# Design review: an antibody Fv against a DprA winged helix domain

The binder covers a largely helical surface of a DprA winged helix domain-containing protein from Nitrospirota. Exposed aromatic and aliphatic side chains sit among acidic and polar ones, and neighbouring loops and strands complete the site. Every structure and binding effect described here is computed, and none is measured.

Target sequence: MTRHAAAKLLAIVQERRQIQLEELLSSLPELTWNQVFSLVDELSRRDVIHVQRRGFDYELRVASLPP

Starting design: VH: EVQLVESGGGLVQPGGSLRLSCAASGFTFSYFIMNWVRQAPGKGLEWVGEINIKSRGYTTHYAESVKGRFTISRDDSKNSLYLQMNSLKTEDTAVYYCARLDSGGGLFGRYYDYNAPWGQGTTVTVSS VL: DIVMTQTPLSLSVTPGQPASISCKSSQSLYLRLFGNFLNWVLQKPGQSPQRLIYEASKRDSGVPDRFSGSGSGTDFTLKISRVEAEDVGVYYCMQLLNPYTFGQGTKLEIK

Modelled complex:
Amino acid sequence: MTRHAAAKLLAIVQERRQIQLEELLSSLPELTWNQVFSLVDELSRRDVIHVQRRGFDYELRVASLPP
Amino acid sequence: EVQLVESGGGLVQPGGSLRLSCAASGFTFSYFIMNWVRQAPGKGLEWVGEINIKSRGYTTHYAESVKGRFTISRDDSKNSLYLQMNSLKTEDTAVYYCARLDSGGGLFGRYYDYNAPWGQGTTVTVSS
Amino acid sequence: DIVMTQTPLSLSVTPGQPASISCKSSQSLYLRLFGNFLNWVLQKPGQSPQRLIYEASKRDSGVPDRFSGSGSGTDFTLKISRVEAEDVGVYYCMQLLNPYTFGQGTKLEIK
């Protein structure tokens, strides 16, 4: 995975505040679905984004900074 | 019955071109990412590339060894997958399979179709 | 690229005896959110490949209980509890994380 791809993914999540994983996949056509899953998992493990299962999809948000 | 059938293989000289086809039946073809995988004589399996579904713009991804020379396309109205191979090299000699390679169950689970069919393969020989 | 290393590359087994195949990846295939991106594929003599195990440990429909997959992260194992004549062929592990790659294959033969 490249730094560019991770930065683009994070920027999309930040701009949208809240995005479904299926919609995020559509916004990153240069990556395979599994490459997107890997980036999402890594950002979640680092607590940069929060991920919550919603039925058959996942909802992504930027992890909140303290006020 | 879920089935994939490749065709179009043959003998071609280096620098030549060949177009492979894959006919799908027994499942809703338009729902699934499709892949080409090849196997050189006496060797293991090598992924060639994938093509996404219509709602994802039919985007494609390729192995580095074929990028710029091979093009994957699909026609959902004909349940067909294609591989256009240009600038062929002797190292492209292989049996070519079409396949669904999705992880079982799919992350979204929405189609409840966990099949992973492979075709019988079609042989491409690139030789002087 | 994620390198997949299988051991052994060849296996000769007496019918009814167990067999075990190891697959190691150069980086983790486990995603906390999405599980293990590792499949096992069998190519019987003269046939096309067929998936046996997905997500490291889940058997495909119609795959006998004597086949089991285990492991997580970088180390995975396929076991056959009692090898039968119909089990001969080449077994591949396959990562589906980035980009898709196969192990070298393990040829299983009956002695």
């Amino acid at each position: 995975m490249t730094r560019h791809a991770a930065a683009k993914l994070l920027a999309i999540v930040q701009e949208r505040r809240q995005i479904q994983l299926e919609e995020l996949l559509s916004s990153l056509p240069e990556l395979t679905w599994n490459q997107v899953f890997s980036l999402v998992d890594e950002l979640s493990r680092r607590d940069v984004i929060h991920v919550q299962r919603r039925g058959f999809d996942y909802e992504l948000r930027v992890a909140s900074l303290p006020p | 019955e879920v089935q994939l059938v490749e065709s179009g293989g043959g003998l071609v000289q280096p620098g030549g071109s060949l177009r492979l086809s894959c006919a799908a039946s027994g499942f809703t073809f338009s729902y699934f990412i499709m892949n080409w995988v090849r196997q050189a004589p006496g060797k293991g399996l090598e992924w060639v590339g994938e093509i996404n579904i219509k709602s994802r713009g039919y985007t494609t991804h390729y192995a580095e060894s074929v990028k710029g020379r091979f093009t994957i396309s699909r026609d959902d109205s004909k349940n067909s997958l294609y591989l256009q191979m240009n600038s062929l090299k002797t190292e492209d000699t292989a049996v070519y399979y079409c396949a669904r390679l999705d992880s079982g169950g799919g992350l979204f689970g929405r189609y409840y179709d966990y099949n992973a069919p492979w075709g019988q393969g079609t042989t491409v020989t690139v030789s002087s | 690229d994620i390198v997949m290393t299988q051991t052994p590359l060849s296996l000769s087994v007496t019918p009814g005896q167990p067999a075990s195949i190891s697959c190691k990846s150069s980086q983790s295939l486990y995603l906390r959110l999405f599980g293990n991106f590792l499949n096992w594929v069998l190519q019987k003599p003269g046939q096309s490949p067929q998936r046996l195990i997905y997500e490291a440990s889940k058997r495909d429909s119609g795959v006998p209980d004597r086949f089991s997959g285990s492991g997580s992260g970088t180390d995975f194992t396929l076991k056959i509890s009692r090898v039968e004549a119909e089990d001969v062929g080449v077994y591949y592990c396959m990562q589906l994380l980035n980009p898709y790659t196969f192990g070298q294959g393990t040829k299983l033969e009956i002695k």

Numbering runs sequentially along each chain, without an antibody numbering scheme. At the start, CDR-L1 lies along the target helix bearing F37 and D41, with CDR-L3 at target N34. CDR-H3 reaches target F56, D57 and Y58, while CDR-H1 and CDR-H2 cover the region around target W33.

## 1. Light-chain F34I and F37E

The light-chain F34I and F37E variant is predicted to lose much of the starting design's affinity. In CDR-L1, F34 rests against target L21, F37, V40 and Y58, while light-chain F37 meets target N34 and F37. The variant cannot be placed reliably. Removing both rings and adding a charge probably suits this hydrophobic patch poorly, though the two effects cannot be separated.

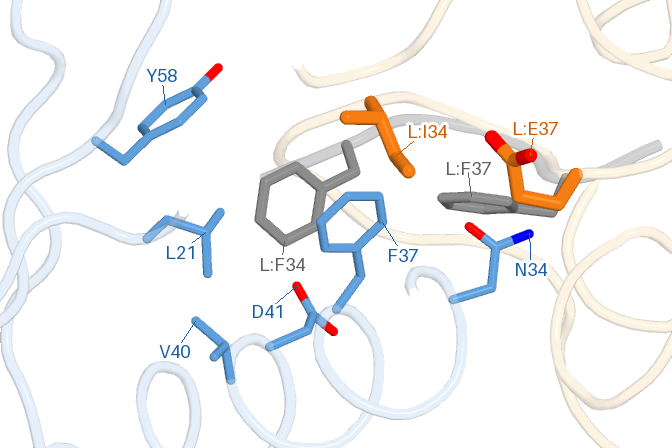
Light-chain F34I and F37E are shown with target L21, N34, F37, V40, D41 and Y58, with old side chains gray, new ones orange and target residues blue. Here and below, any dashes link polar atoms that lie close in one sampled model; the description keeps to bonds found in a majority of the models.

## 2. Light-chain L31Y

The modelled grip of the light-chain L31Y variant loosens sharply. This CDR-L1 leucine fits against target F37, S38 and D41, and tyrosine leaves the binding arrangement uncertain. The larger, rigid ring may not fit so close to the helix.

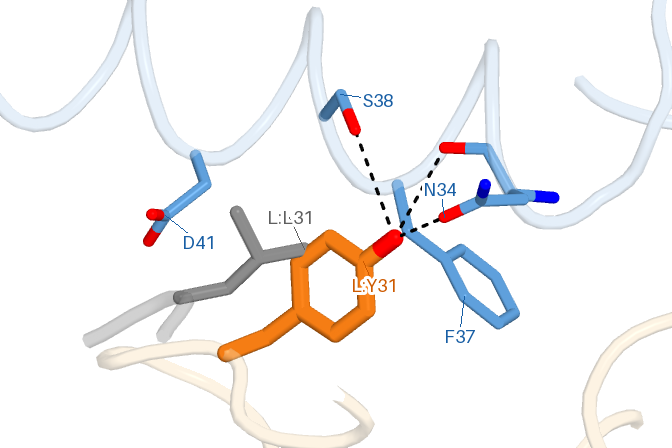
Light-chain L31Y is shown beside target N34, F37, S38 and D41.

## 3. Light-chain L97D and Y100G

With light-chain L97D and Y100G, computed binding comes out far weaker than for the current lead. Both original CDR-L3 residues only graze the target, L97 at N34, Q35 and S38, and Y100 at N34. The variant has no dependable placement, and such faint contacts do not explain the loss. One possibility is that the swaps disturb the loop's shape.

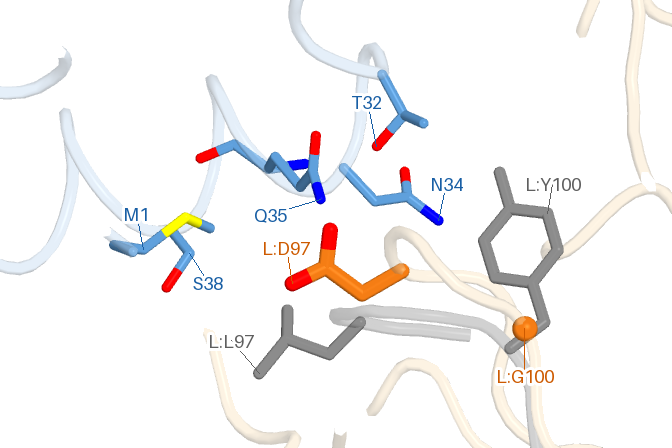
Light-chain L97D and Y100G are overlaid on the earlier design's pose, near target M1, T32, N34, Q35 and S38.

## 4. Heavy-chain G106P and light-chain L97H

The variant with heavy-chain G106P and light-chain L97H is predicted to gain a great deal of affinity. In CDR-H3, proline rests on target Y58, where glycine has no lasting contact. In CDR-L3, histidine replaces a glancing touch with a hydrogen bond to target S38.

Elsewhere, heavy-chain T59 and light-chain R32 bond to the target backbone at P29 and S44 respectively, and heavy-chain D102 meets target W33. Heavy-chain R56 leaves that tryptophan, and light-chain N98 loses its bond to target Q35. A stiffer loop and a better polar match may both help, but neither swap is tested alone. Both carry forward into the current lead.

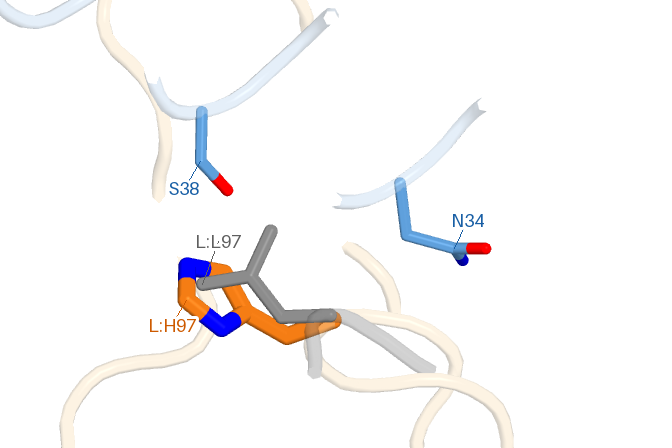
Light-chain L97H is shown with target N34 and S38.

## 5. Light-chain R32T and P99H

The predicted grip of the light-chain R32T and P99H variant loosens. In CDR-L1, threonine keeps the main-chain hydrogen bond to target D41 and the contact with R45, but lacks arginine's bond to the target backbone at S44. In CDR-L3, histidine brushes target T32 and N34, where proline has no steady contact, and light-chain L96 gains target W33. Either threonine's shorter reach or the loss of proline's constraint could be responsible.

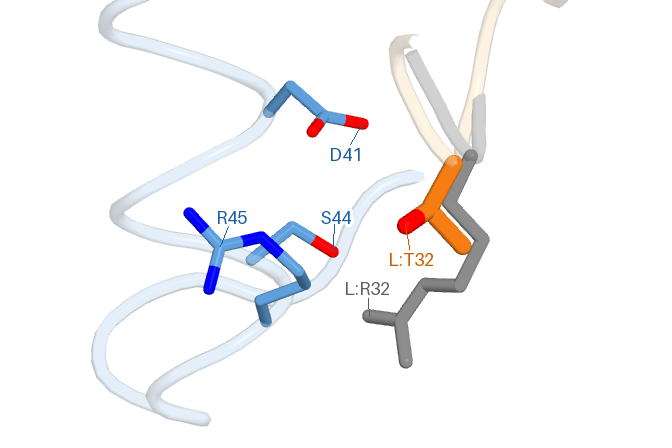
Light-chain R32T is shown against target D41, S44 and R45.

## 6. Heavy-chain E50N and light-chain F34I

With heavy-chain E50N and light-chain F34I, modelled binding is much weaker than for the current lead. E50 in CDR-H2 only skims target T32, whereas light-chain F34 covers target L21, F37, V40 and Y58. No trustworthy complex emerges. Loss of the ring is the likelier cause, as variant 1 shares it, but F34I never appears alone.

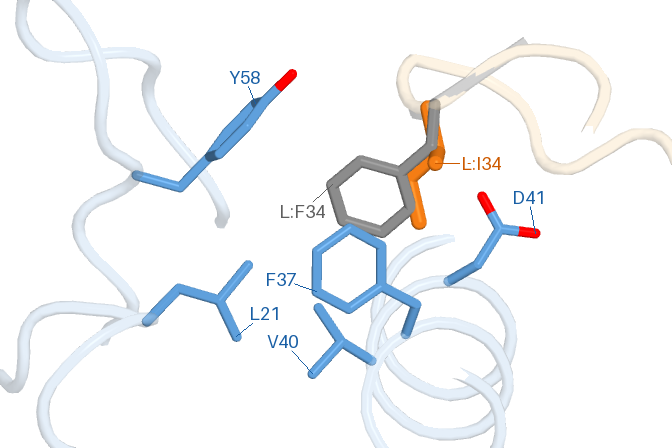
Light-chain F34I is overlaid on the earlier design's pose, among target L21, F37, V40, D41 and Y58.

## 7. Heavy-chain L107F

The heavy-chain L107F variant is expected to lose substantial affinity. This CDR-H3 leucine touches target L21, F37 and D57. Phenylalanine keeps F37 but trades the others for E22 and L25. Heavy-chain Y112 also loses target F56, although light-chain F37 gains target N34. The ring seems unable to take leucine's place, so extra hydrophobic bulk does not help.

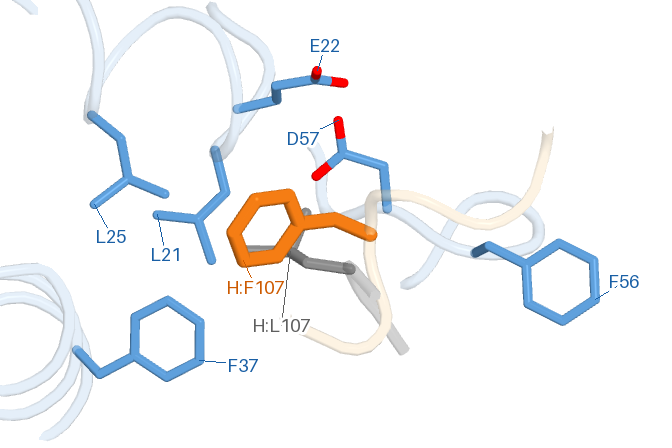
Heavy-chain L107F is shown with target L21, E22, L25, F37, F56 and D57.

## 8. Heavy-chain R56F and L107W

The computed grip of the heavy-chain R56F and L107W variant loosens greatly. In CDR-H2, phenylalanine gives up arginine's salt bridge to target E22, keeps L25 and adds S26 and W33. The CDR-H3 tryptophan spreads over target E22, L25, W33, F37 and D57 but misses L21. Heavy-chain T59 and D102 lose target P29 and W33 respectively, suggesting that the rings win contacts at their neighbours' expense.

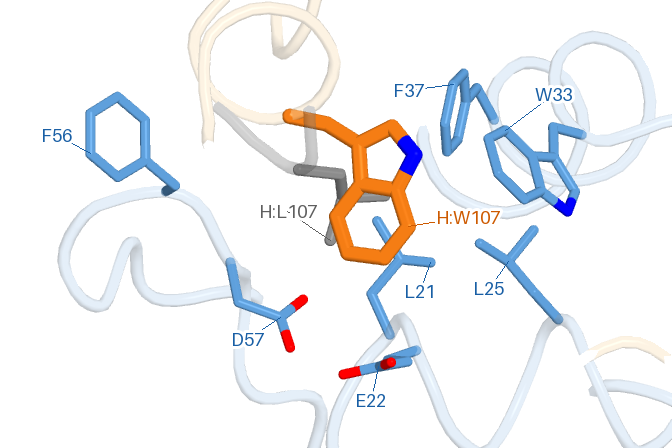
Heavy-chain L107W is shown among target L21, E22, L25, W33, F37, F56 and D57.

## 9. Heavy-chain L107Y and light-chain F34Y

With heavy-chain L107Y and light-chain F34Y, predicted binding falls far below the current lead's. Both original side chains converge on target L21 and F37, and the tyrosines cannot be positioned with confidence. Added bulk and hydroxyl groups may be hard to bury in this nonpolar spot, though each swap's share is unknown.

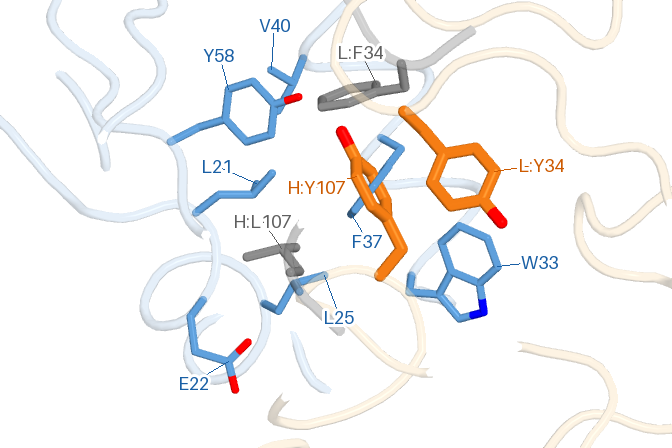
Heavy-chain L107Y and light-chain F34Y are overlaid on the earlier design's pose, with target L21, E22, L25, W33, F37, V40 and Y58.

## 10. Light-chain L31E

The light-chain L31E variant is predicted to suffer a large loss of affinity. Leucine's seat on target F37, S38 and D41 gives way to an uncertain complex. Glutamate would remove hydrophobic cover from the target ring and bring a negative charge near the aspartate, both plausibly costly.

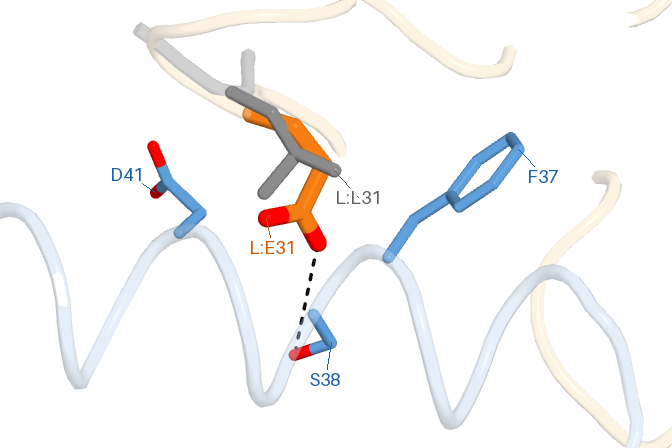
Light-chain L31E is shown beside target F37, S38 and D41.

## 11. Heavy-chain P106L

The modelled grip of the heavy-chain P106L variant slackens markedly. Proline sits on target Y58, whereas leucine only brushes target R53 and F56. Heavy-chain D102 also loses target W33. Hydrophobicity alone appears insufficient here, and proline's compact ring or its restraint on CDR-H3 probably matters.

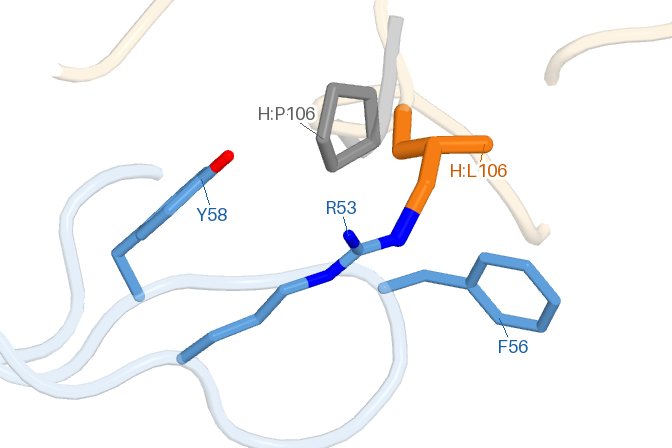
Heavy-chain P106L is shown with target R53, F56 and Y58.

## 12. Light-chain L33W

With light-chain L33W, computed binding comes out far weaker than for the current lead. This CDR-L1 leucine nestles against target V40, D41 and V51, and its backbone hydrogen-bonds to D41. Tryptophan yields no reliable arrangement, perhaps because the indole is too large for the loop to stay against the helix.

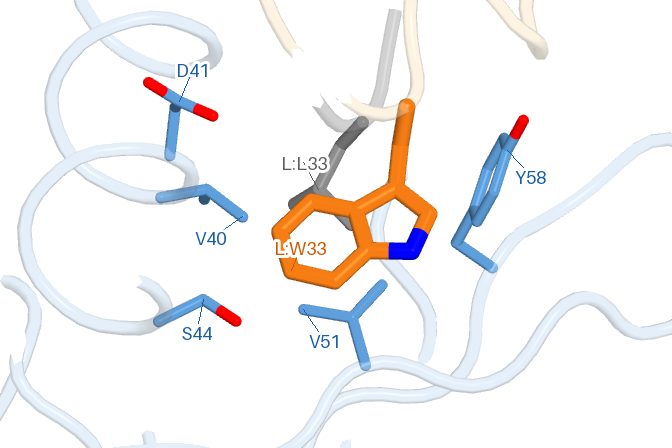
Light-chain L33W is shown near target V40, D41, S44, V51 and Y58.

## 13. Light-chain L31I

The light-chain L31I variant is expected to lose much of the current lead's affinity. Leucine's contacts with target F37, S38 and D41 again have no dependable replacement. Isoleucine matches it in size and hydrophobicity but branches nearer the backbone, so this position appears to select for shape.

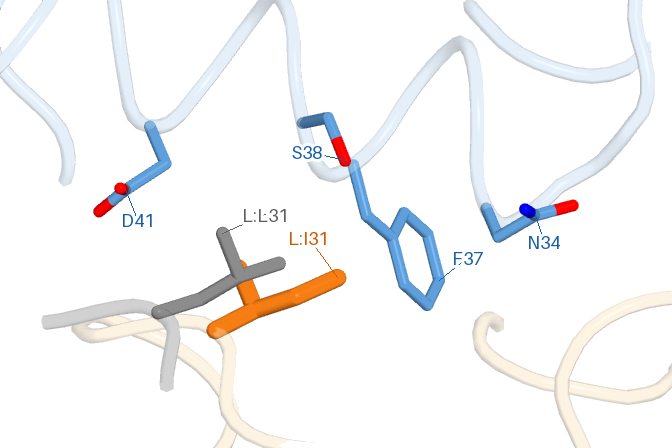
Light-chain L31I is shown against target N34, F37, S38 and D41.

## 14. Heavy-chain R56W

The predicted grip of the heavy-chain R56W variant loosens severely. Arginine forms a salt bridge with target E22 and touches L25, while tryptophan lies across E22, L25, S26 and W33. Heavy-chain N52 and P106 gain contacts, but T59 loses its bond to target P29, D102 loses target W33, and L107 loses target L21. A rigid ring may unsettle an area better served by a flexible hydrogen-bond donor.

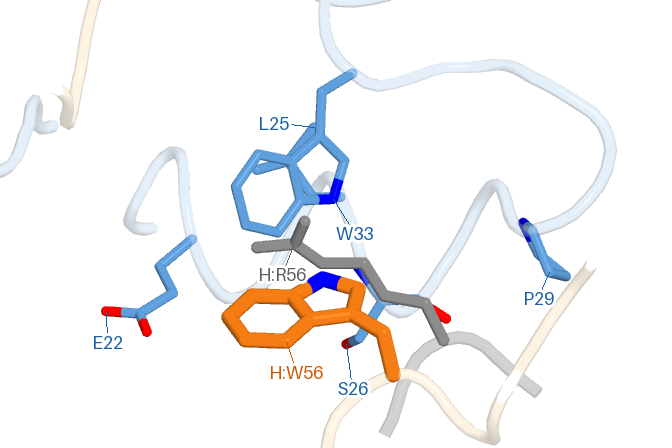
Heavy-chain R56W is shown with target E22, L25, S26, P29 and W33.

## 15. Heavy-chain G104F and L107W

With heavy-chain G104F and L107W, modelled binding is far weaker than for the current lead. CDR-H3 position 104 has no stable target contact before or after. Tryptophan keeps target F37 and gains L25 but abandons L21 and D57. Among other shifts, heavy-chain P106 comes off target Y58. The resemblance to variant 7 points toward the ring at 107, without isolating it.

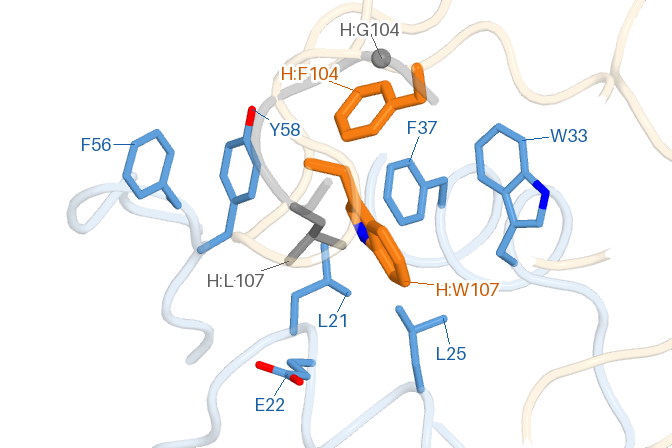
Heavy-chain L107W and G104F are shown among target L21, E22, L25, W33, F37, F56 and Y58.

## 16. Light-chain L31Q and L33I

The light-chain L31Q and L33I variant is predicted to lose affinity heavily. The two leucines flank target D41, one reaching F37 and S38 and the other V40 and V51. How their replacements sit is unresolved. Earlier swaps at 31 suggest that glutamine could account for the loss, leaving the effect of L33I unknown.

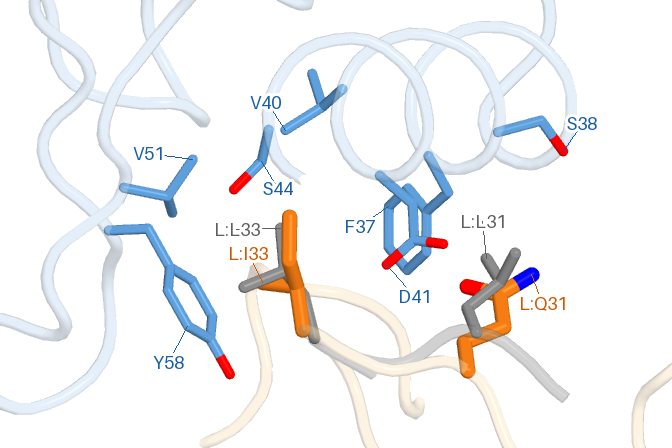
Light-chain L33I and L31Q are shown with target F37, S38, V40, D41, S44, V51 and Y58.

## 17. Heavy-chain N52D

The computed grip of the heavy-chain N52D variant tightens. This CDR-H2 asparagine has no persistent target contact, whereas aspartate hydrogen-bonds to target W33, plausibly accepting from the indole NH. Heavy-chain R56 gives up its salt bridge to target E22, bonds to the target backbone at L25 and L28, and rests on P29. These gains apparently outweigh that loss and the packing lost by heavy-chain T59 on target P29 and D102 on target W33. The swap joins the current lead.

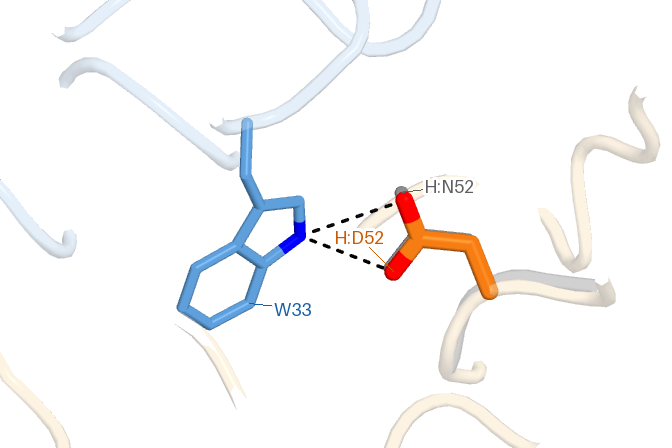
Heavy-chain N52D is shown beside target W33.

## 18. Heavy-chain G104F and light-chain R32E

With heavy-chain G104F and light-chain R32E, predicted binding comes out about equal to the current lead's. Phenylalanine reaches target W33 and F37, where glycine has no steady contact, and other CDR-H3 contacts reshuffle. Glutamate keeps the main-chain bond to target D41 and the contact with R45 but loses the bond to S44. The effects may cancel, or both may be small. Neither swap is retained.

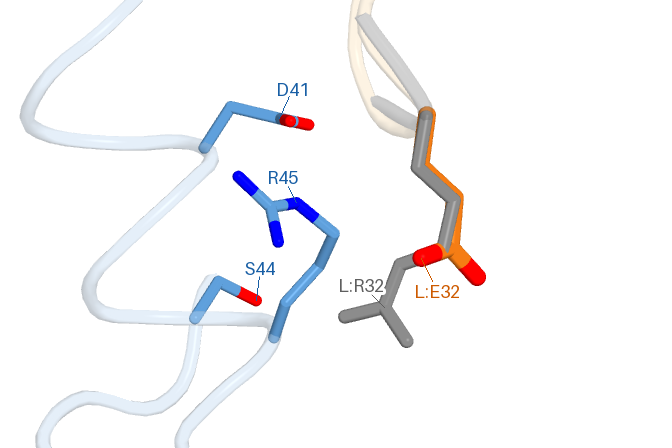
Light-chain R32E is shown against target D41, S44 and R45.

## The resulting design

The best design overall is variant 17, which carries heavy-chain N52D and G106P and light-chain L97H. It is predicted to bind far more strongly than the start, and its interface is modelled with confidence.

Final design: VH: EVQLVESGGGLVQPGGSLRLSCAASGFTFSYFIMNWVRQAPGKGLEWVGEIDIKSRGYTTHYAESVKGRFTISRDDSKNSLYLQMNSLKTEDTAVYYCARLDSGGPLFGRYYDYNAPWGQGTTVTVSS VL: DIVMTQTPLSLSVTPGQPASISCKSSQSLYLRLFGNFLNWVLQKPGQSPQRLIYEASKRDSGVPDRFSGSGSGTDFTLKISRVEAEDVGVYYCMQLHNPYTFGQGTKLEIK

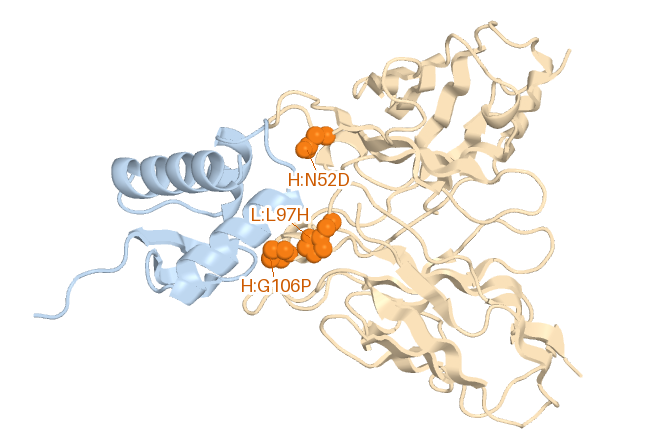
The whole final complex is shown with the target pale blue, the binder pale orange and side chains that differ from the start as orange spheres.

## What this target wants from a binder

The predictions favor closely fitted hydrophobic side chains around target F37, V40, D41 and Y58. In the light chain, that means leucine at 31, where even isoleucine fares badly, leucine over tryptophan at 33, and probably phenylalanine at 34 and 37, which are changed only in paired swaps. In the heavy chain, they favor proline at 106 against target Y58 and leucine at 107 against target L21.

Around this core, they favor hydrogen-bonding partners: heavy-chain aspartate at 52 for target W33, and arginine at 56 for the target backbone at L25, L28 and L31. Heavy-chain R110 supplies a salt bridge to target E22. Light-chain histidine at 97 is worth keeping, although its separate contribution is unknown and in the final complex it rests on target N34 without the S38 bond. Light-chain 32 holds target D41 through its backbone and may tolerate other side chains.

The predictions argue against aromatic rings at heavy-chain 56 and 107, added bulk at light-chain 31 and 33, and negative charge at light-chain 31. On this surface, a larger side chain can touch more of the target and still weaken predicted binding.